The target is a Mutator family transposase from Methylobacterium durans.

Target sequence, possibly a single domain: MTPATRCSRTIEHLSALTTSDVAHRVVQALDELEDAYPDRSDRVIAMEDVLQTFVRSRAGKERKAPFARFVYVTINRRLSVVR

Starting nanobody, numbered sequentially along the chain: QVQLVESGGGLVQAEGSLRLSCLVSGDTSDILGMGWYRQAPGKQREFVARINYRGSTNYADSVRGRFTISKDNSKKTLYLQMGSLQPEDTAVYYCRLSSFDSYWGQGTQVTVSS

The two are predicted to dock like this:
Amino acid sequence: MTPATRCSRTIEHLSALTTSDVAHRVVQALDELEDAYPDRSDRVIAMEDVLQTFVRSRAGKERKAPFARFVYVTINRRLSVVR
Amino acid sequence: QVQLVESGGGLVQAEGSLRLSCLVSGDTSDILGMGWYRQAPGKQREFVARINYRGSTNYADSVRGRFTISKDNSKKTLYLQMGSLQPEDTAVYYCRLSSFDSYWGQGTQVTVSS
Repeated sequence: MTPATRCSRTIEHLSALTTSDVAHRVVQALDELEDAYPDRSDRVIAMEDVLQTFVRSRAGKERKAPFARFVYVTINRRLSVVR
Repeated sequence: QVQLVESGGGLVQAEGSLRLSCLVSGDTSDILGMGWYRQAPGKQREFVARINYRGSTNYADSVRGRFTISKDNSKKTLYLQMGSLQPEDTAVYYCRLSSFDSYWGQGTQVTVSS
């Protein structure tokens, strides 16, 4: 299982939770994804893969939901800095 | 704005110890995670250790058992206690705060001589 696939599955699992510190777990999953790709080009590709997978997911299609907004904003901000 | 200042680096003999500090200032209300990274000359930056708001820690395999991450919320300071230092631990060490964005310090040099 690739680190990008693991990250996407973690985010999907977190979308089903209703009572935990979900924000810190999303941030940790993205930190771990970035840690797995020390090369900047690979890191950008992996982050974009996770973003595209999320956009197509059930949770990502609920764009107004607080969870979806948090994930979308966090990944996009990270992409703007990764370079 | 969040600002990070690392300190505590220096020259140390192999098997020695150092404690790094990262003083955090500014608005920290959105900070969700904290960690240490390092970059050796000619190498890519790598993860060293992280701690979340609940106190759970993770370590790179290369430092597990030798390094300890901790925080003091009252002092807004993140620590890395480094023991059993080896020459391969020589690097610039950076603290990182994670939120929507990542915030990085300027780094502190650690040099381990044999």

All structures and binding effects here are computed estimates that would need confirming by experiment.

Which direction does predicted binding move with R54M+D101N? The binder's R54, in CDR2, forms a salt bridge with target D21, and its D101, in CDR3, rests against target R77. Downward, sharply, and the model cannot place the variant reliably. Removing two charges that face opposite charges is a plausible cause, though either mutation could be responsible.

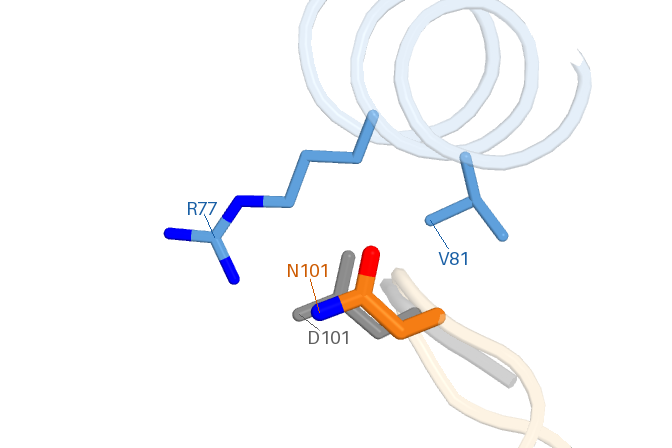
D101N near target R77 and V81, with the old side chain gray, the new one orange and target residues blue. In every panel, a dashed line is a polar contact in that particular model; some don't hold up in repeat predictions, and the text doesn't count them.

Quick sanity check on N52M+R54F, where CDR2's N52 only grazes target Q28 and R54 pairs with target D21: predicted gain, loss, or wash? Loss, with no dependable binding pose. Phenylalanine cannot form a salt bridge any more than methionine can, which hints that the charge at 54 matters, although neither step changes it alone.

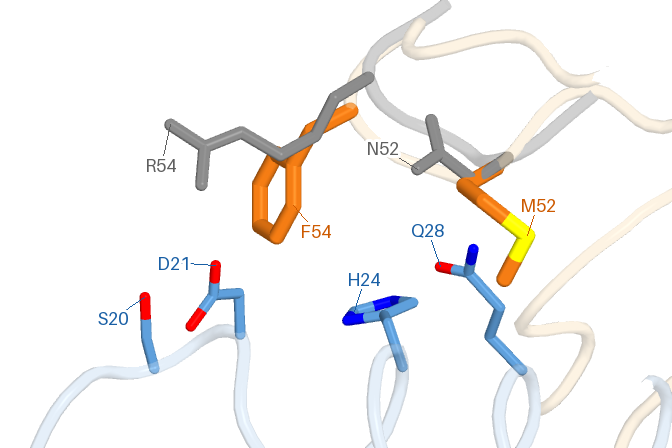
N52M+R54F near target D21, H24 and Q28.

In CDR3, S98 hydrogen-bonds to target D31. Is the S98G variant predicted to bind more tightly than the parent sequence, our best design so far? No, far less tightly, and its position on the target is uncertain. Glycine removes the hydroxyl and may also loosen the loop.

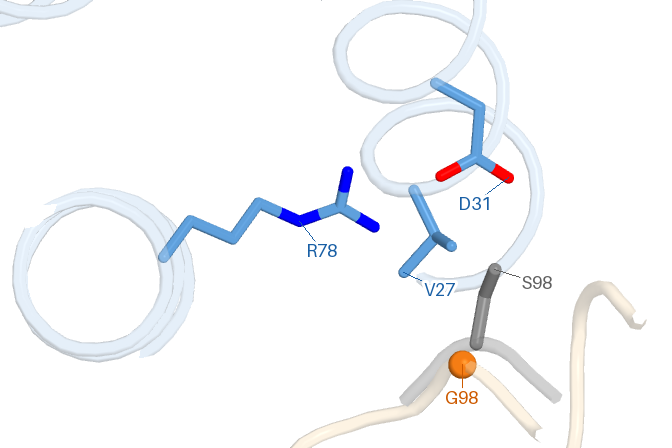
S98G near target V27, D31 and R78.

The binder's S99 hydrogen-bonds through its backbone to target R78, while D101 lies against target R77. Is S99E+D101Y harmful or helpful to the modelled complex? Very harmful, and no convincing pose emerges. Glutamate might seem suited to nearby arginines, but both replacements add bulk that the loop may not accommodate.

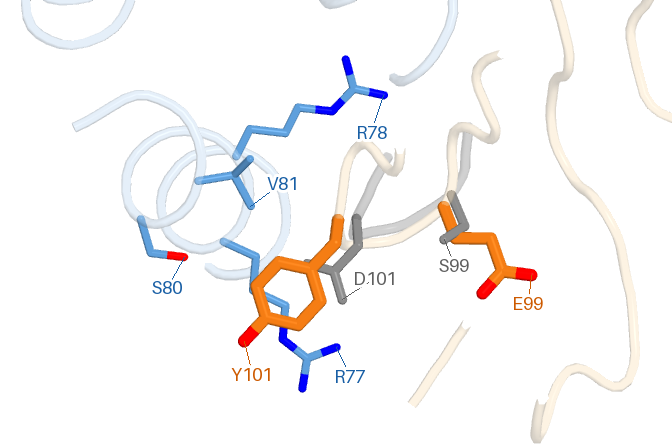
S99E+D101Y near target R77, R78 and V81.

CDR3's R96 forms salt bridges with target D31 and E34, despite sitting near the target's positive R78. Suppose R96H were introduced: what would happen to predicted binding? It would probably weaken a great deal, and the model finds no trustworthy pose. Histidine is shorter and mostly neutral, so it likely cannot serve both acids.

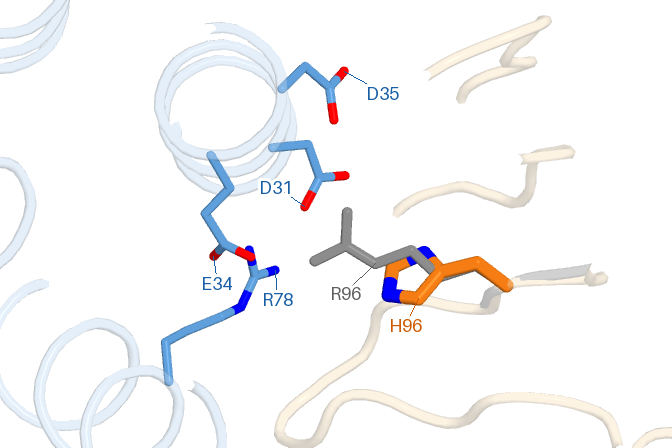
R96H laid onto the parent's pose, near target D31, E34, D35 and R78.

Which direction does predicted binding move with F100T, replacing a CDR3 ring that nestles against target F70, V73 and T74? Upward, by a wide margin, and this becomes the parent sequence. Threonine keeps those contacts and adds a hydrogen bond to target R77 and a backbone one to R78, while the binder's D101 stops packing against R77. A small side chain with both a methyl and a hydroxyl seems to suit this partly polar patch.

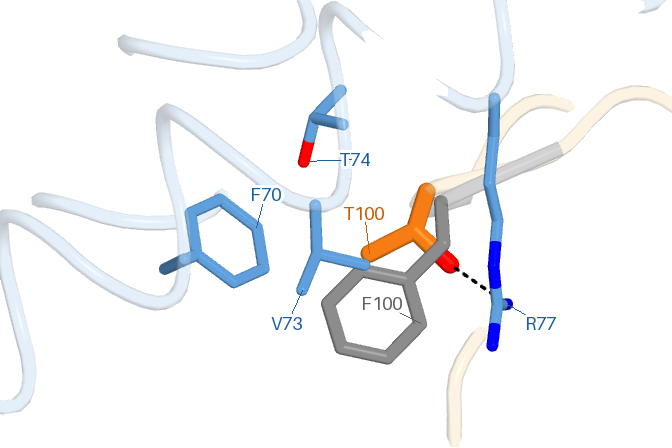
F100T near target F70, V73, T74 and R77.

Quick sanity check on S99Y, at the serine whose backbone bonds to target R78: predicted gain, loss, or wash? A large loss, with no reliable pose. Tyrosine has the same backbone atoms, so the trouble is probably bulk disturbing the loop, as may also have happened with glutamate.

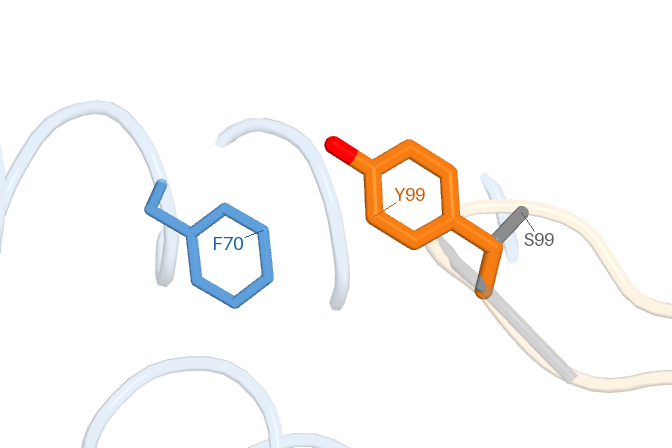
S99Y near target F70.

Is R96S, which replaces the arginine bridging target D31 and E34, predicted to bind more tightly than the parent sequence? No, much less tightly, and the model cannot settle on a pose. Together with the histidine result, this suggests that the acidic patch needs a long, positive side chain.

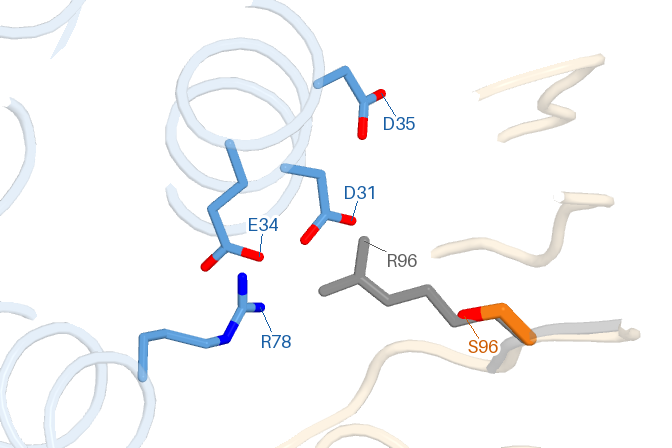
R96S laid onto the parent's pose, near target D31, E34, D35 and R78.

In CDR1, L32 sits against target A23, H24 and V27. Is L32S harmful or helpful to the modelled complex? Helpful, and it is carried forward. Serine still touches H24 and V27 and now hydrogen-bonds to H24, a polar match that may explain the gain. Elsewhere, the binder's R96 adds a salt bridge to target D35, and T100 trades packing on target F70 for R77.

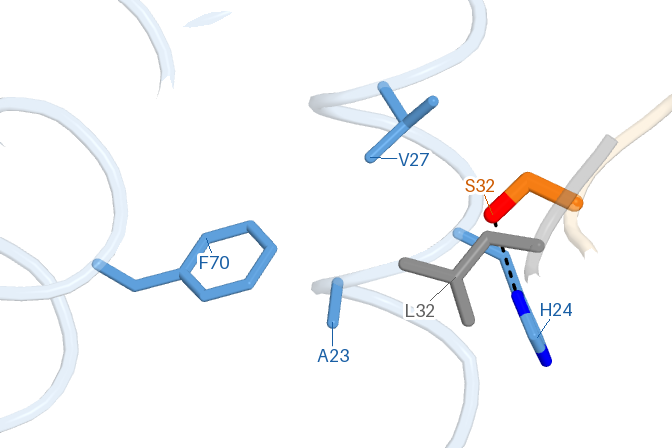
L32S near target A23, H24, V27 and F70.

Suppose D30N were introduced at a CDR1 residue that only brushes target H24. What would happen to predicted binding? Probably little change at all, so the parent sequence stays. Asparagine makes the same glancing contact, and the charge here seems unimportant.

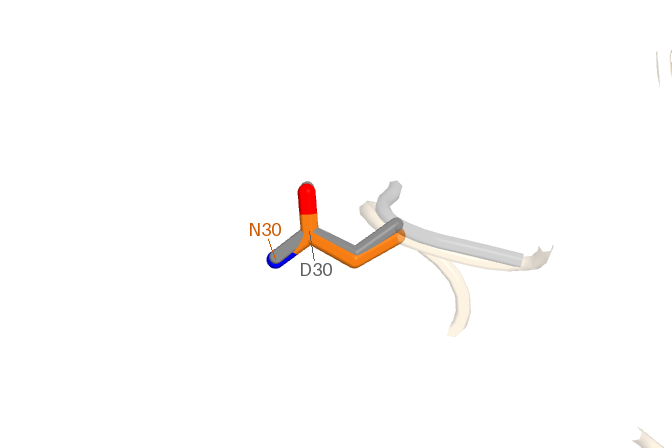
D30N, with no target residue close enough to draw.

CDR1's G33 has no lasting contact with the target, and D101 by now forms a salt bridge with target R77. Which direction does predicted binding move with G33L+D101G? Upward, and both mutations join the parent sequence. L33 settles against target V27, Q28 and D31, while G101 only skims R77 and R78. The binder's T100 regains contact with target F70 and a hydrogen bond to R77, and R96 loses its bridge to target D35. Leucine may fill an empty space and glycine may let CDR3 adjust, but the credit cannot be divided.

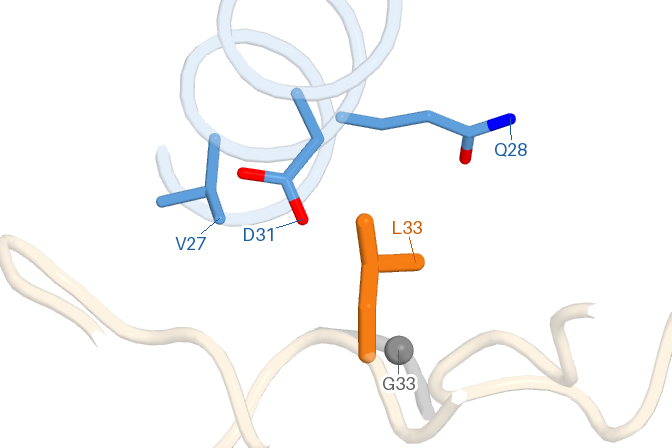
G33L near target V27, Q28 and D31.

The binder's T100 now touches target F70, V73 and T74 and hydrogen-bonds to R77 and R78. Quick sanity check on the reversion T100F: predicted gain, loss, or wash? Loss, and a big one. The ring keeps the packing and the backbone bond to R78, but the bond to R77 disappears, as does one between framework Q44 and target D39. Threonine's advantage therefore seems to lie in its hydroxyl or its compact shape.

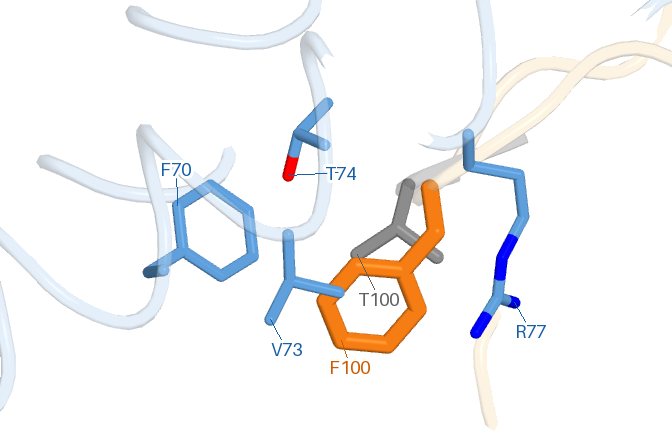
T100F near target F70, V73, T74 and R77.

CDR2's G55 makes no consistent contact with the target. Is G55D predicted to bind more tightly than the parent sequence? No, about as tightly, and it is not kept. The aspartate finds no steady partner either, which likely explains the indifference.

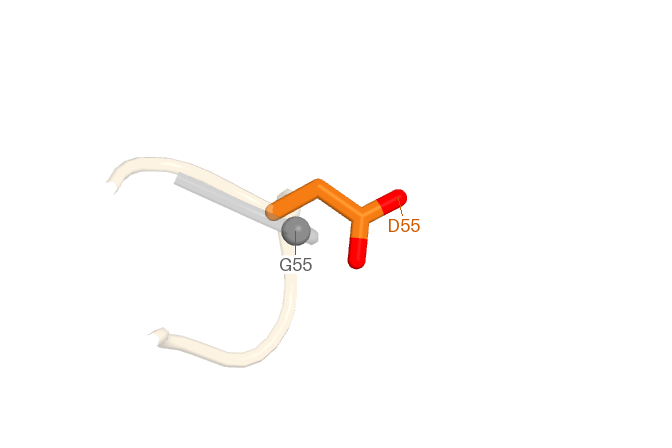
G55D, with no target residue near enough to show.

The binder's L33 lies against target V27, Q28 and D31, and CDR2's Y53 touches target D21 and H24, hydrogen-bonding to D21. Is L33Y+Y53Q harmful or helpful to the modelled complex? Strongly harmful, leaving the pose in doubt. The new ring at 33 may crowd the helix, the lost ring at 53 may leave a gap, or both.

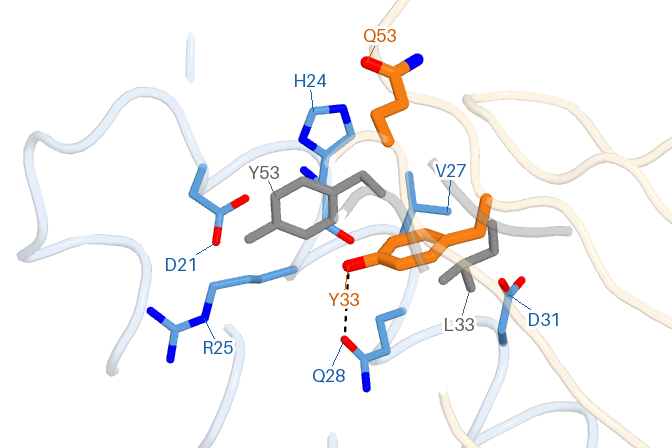
L33Y+Y53Q near target D21, H24, V27, Q28 and D31.

Suppose L33F alone were introduced, at that same leucine on target V27, Q28 and D31. What would happen to predicted binding? It would probably weaken considerably. Phenylalanine keeps V27 and Q28 but loses D31. The binder's Q44, F47 and T100 lose contacts with target D39, D35 and T74 respectively, although R96 gains a bridge to target D35 and S98 a hydrogen bond to target R78. Such scattered changes suggest that the rigid ring shifts the whole binder.

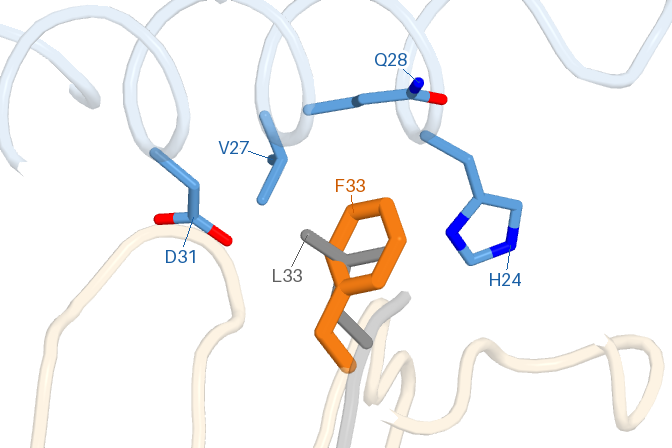
L33F near target H24, V27, Q28 and D31.

Which direction does predicted binding move with L33R+N58Y, changing the leucine on target V27, Q28 and D31 along with a CDR2 asparagine that currently has no steady partner? Steeply downward, with no credible pose. Arginine may be too long and polar for leucine's place, even with D31 nearby, but the tyrosine could also be at fault.

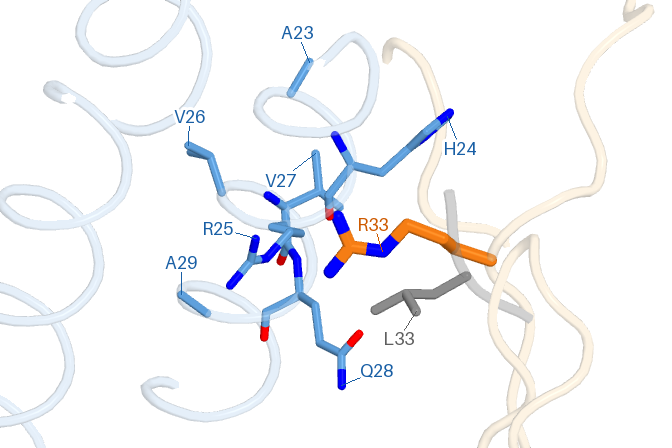
L33R laid onto the parent's pose, near target H24, V27 and Q28.

The binder's S32 hydrogen-bonds to target H24 and touches V27, while CDR2's R50 forms a salt bridge with target D35. Quick sanity check on S32P+R50K: predicted gain, loss, or wash? A heavy loss. Proline hardly reaches H24, and lysine pairs with target E32 instead. The binder's R96 picks up D35, but Q44, F47 and Y53 lose contacts with target D39, D35 and D21 respectively. Either the missing hydroxyl or the rerouted salt bridge could be unsettling the interface.

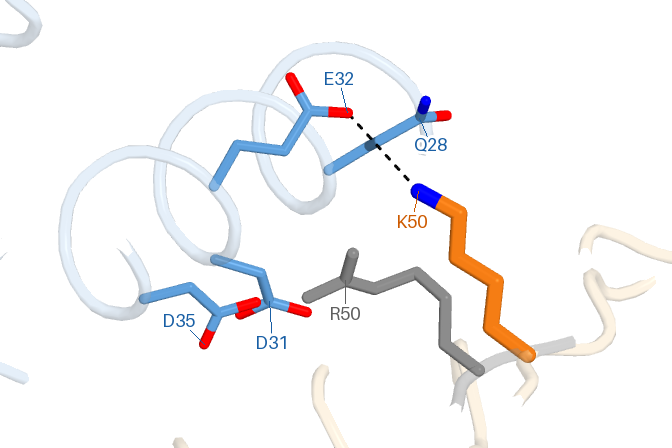
R50K near target Q28, D31, E32 and D35.

Is S98Y, replacing the serine that hydrogen-bonds to target D31, predicted to bind more tightly than the parent sequence? No, far less tightly, and its placement is unreliable. Glycine lacks the hydroxyl and tyrosine holds it much farther out, so the site appears to need one close to the backbone.

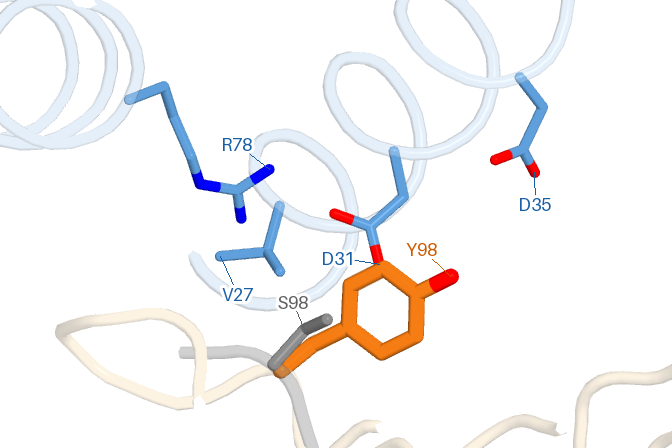
S98Y laid onto the parent's pose, near target V27, D31, D35 and R78.

The best design overall carries L32S+G33L+F100T+D101G. Its interface is modelled with confidence, and it is predicted to bind far better than the starting nanobody.

Final sequence: QVQLVESGGGLVQAEGSLRLSCLVSGDTSDISLMGWYRQAPGKQREFVARINYRGSTNYADSVRGRFTISKDNSKKTLYLQMGSLQPEDTAVYYCRLSSTGSYWGQGTQVTVSS

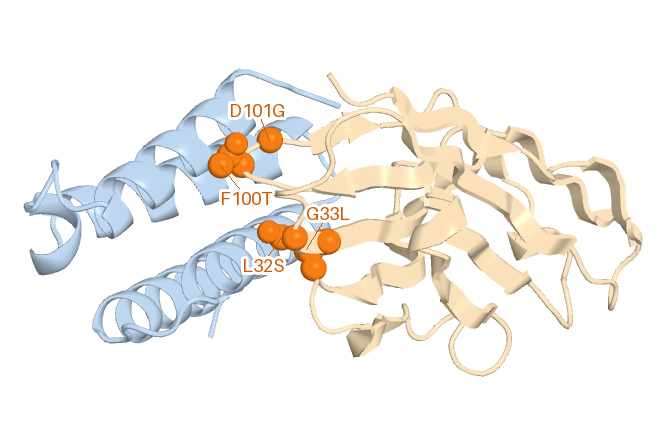
The final complex, with the target pale blue, the binder pale orange and side chains that differ from the start as orange spheres.

Along the target's acidic helix, the predictions favor arginines on the binder: R96 against D31 and E34 and, with less direct evidence, R50 against D35 and R54 against D21. Between them, they favor small hydroxyl side chains at 32 and 98, facing target H24 and D31, and leucine at 33 against target V27 and Q28. The binder's Y53 adds contact with target D21 and H24. Framework Y37 and F47 cover target D35, and Q44 reaches target P38 and D39, though none of these three was varied.

Against the target helix running from F70 to R78, the predictions favor a compact CDR3, with serine at 99 and threonine at 100, and glycine is acceptable at 101 alongside L33. They argue against aromatic rings at binder positions 33, 98, 99 and 100, against shortening and neutralizing R96, and against stripping the hydroxyl from S98. The changes tried at 30 and 55 make little predicted difference.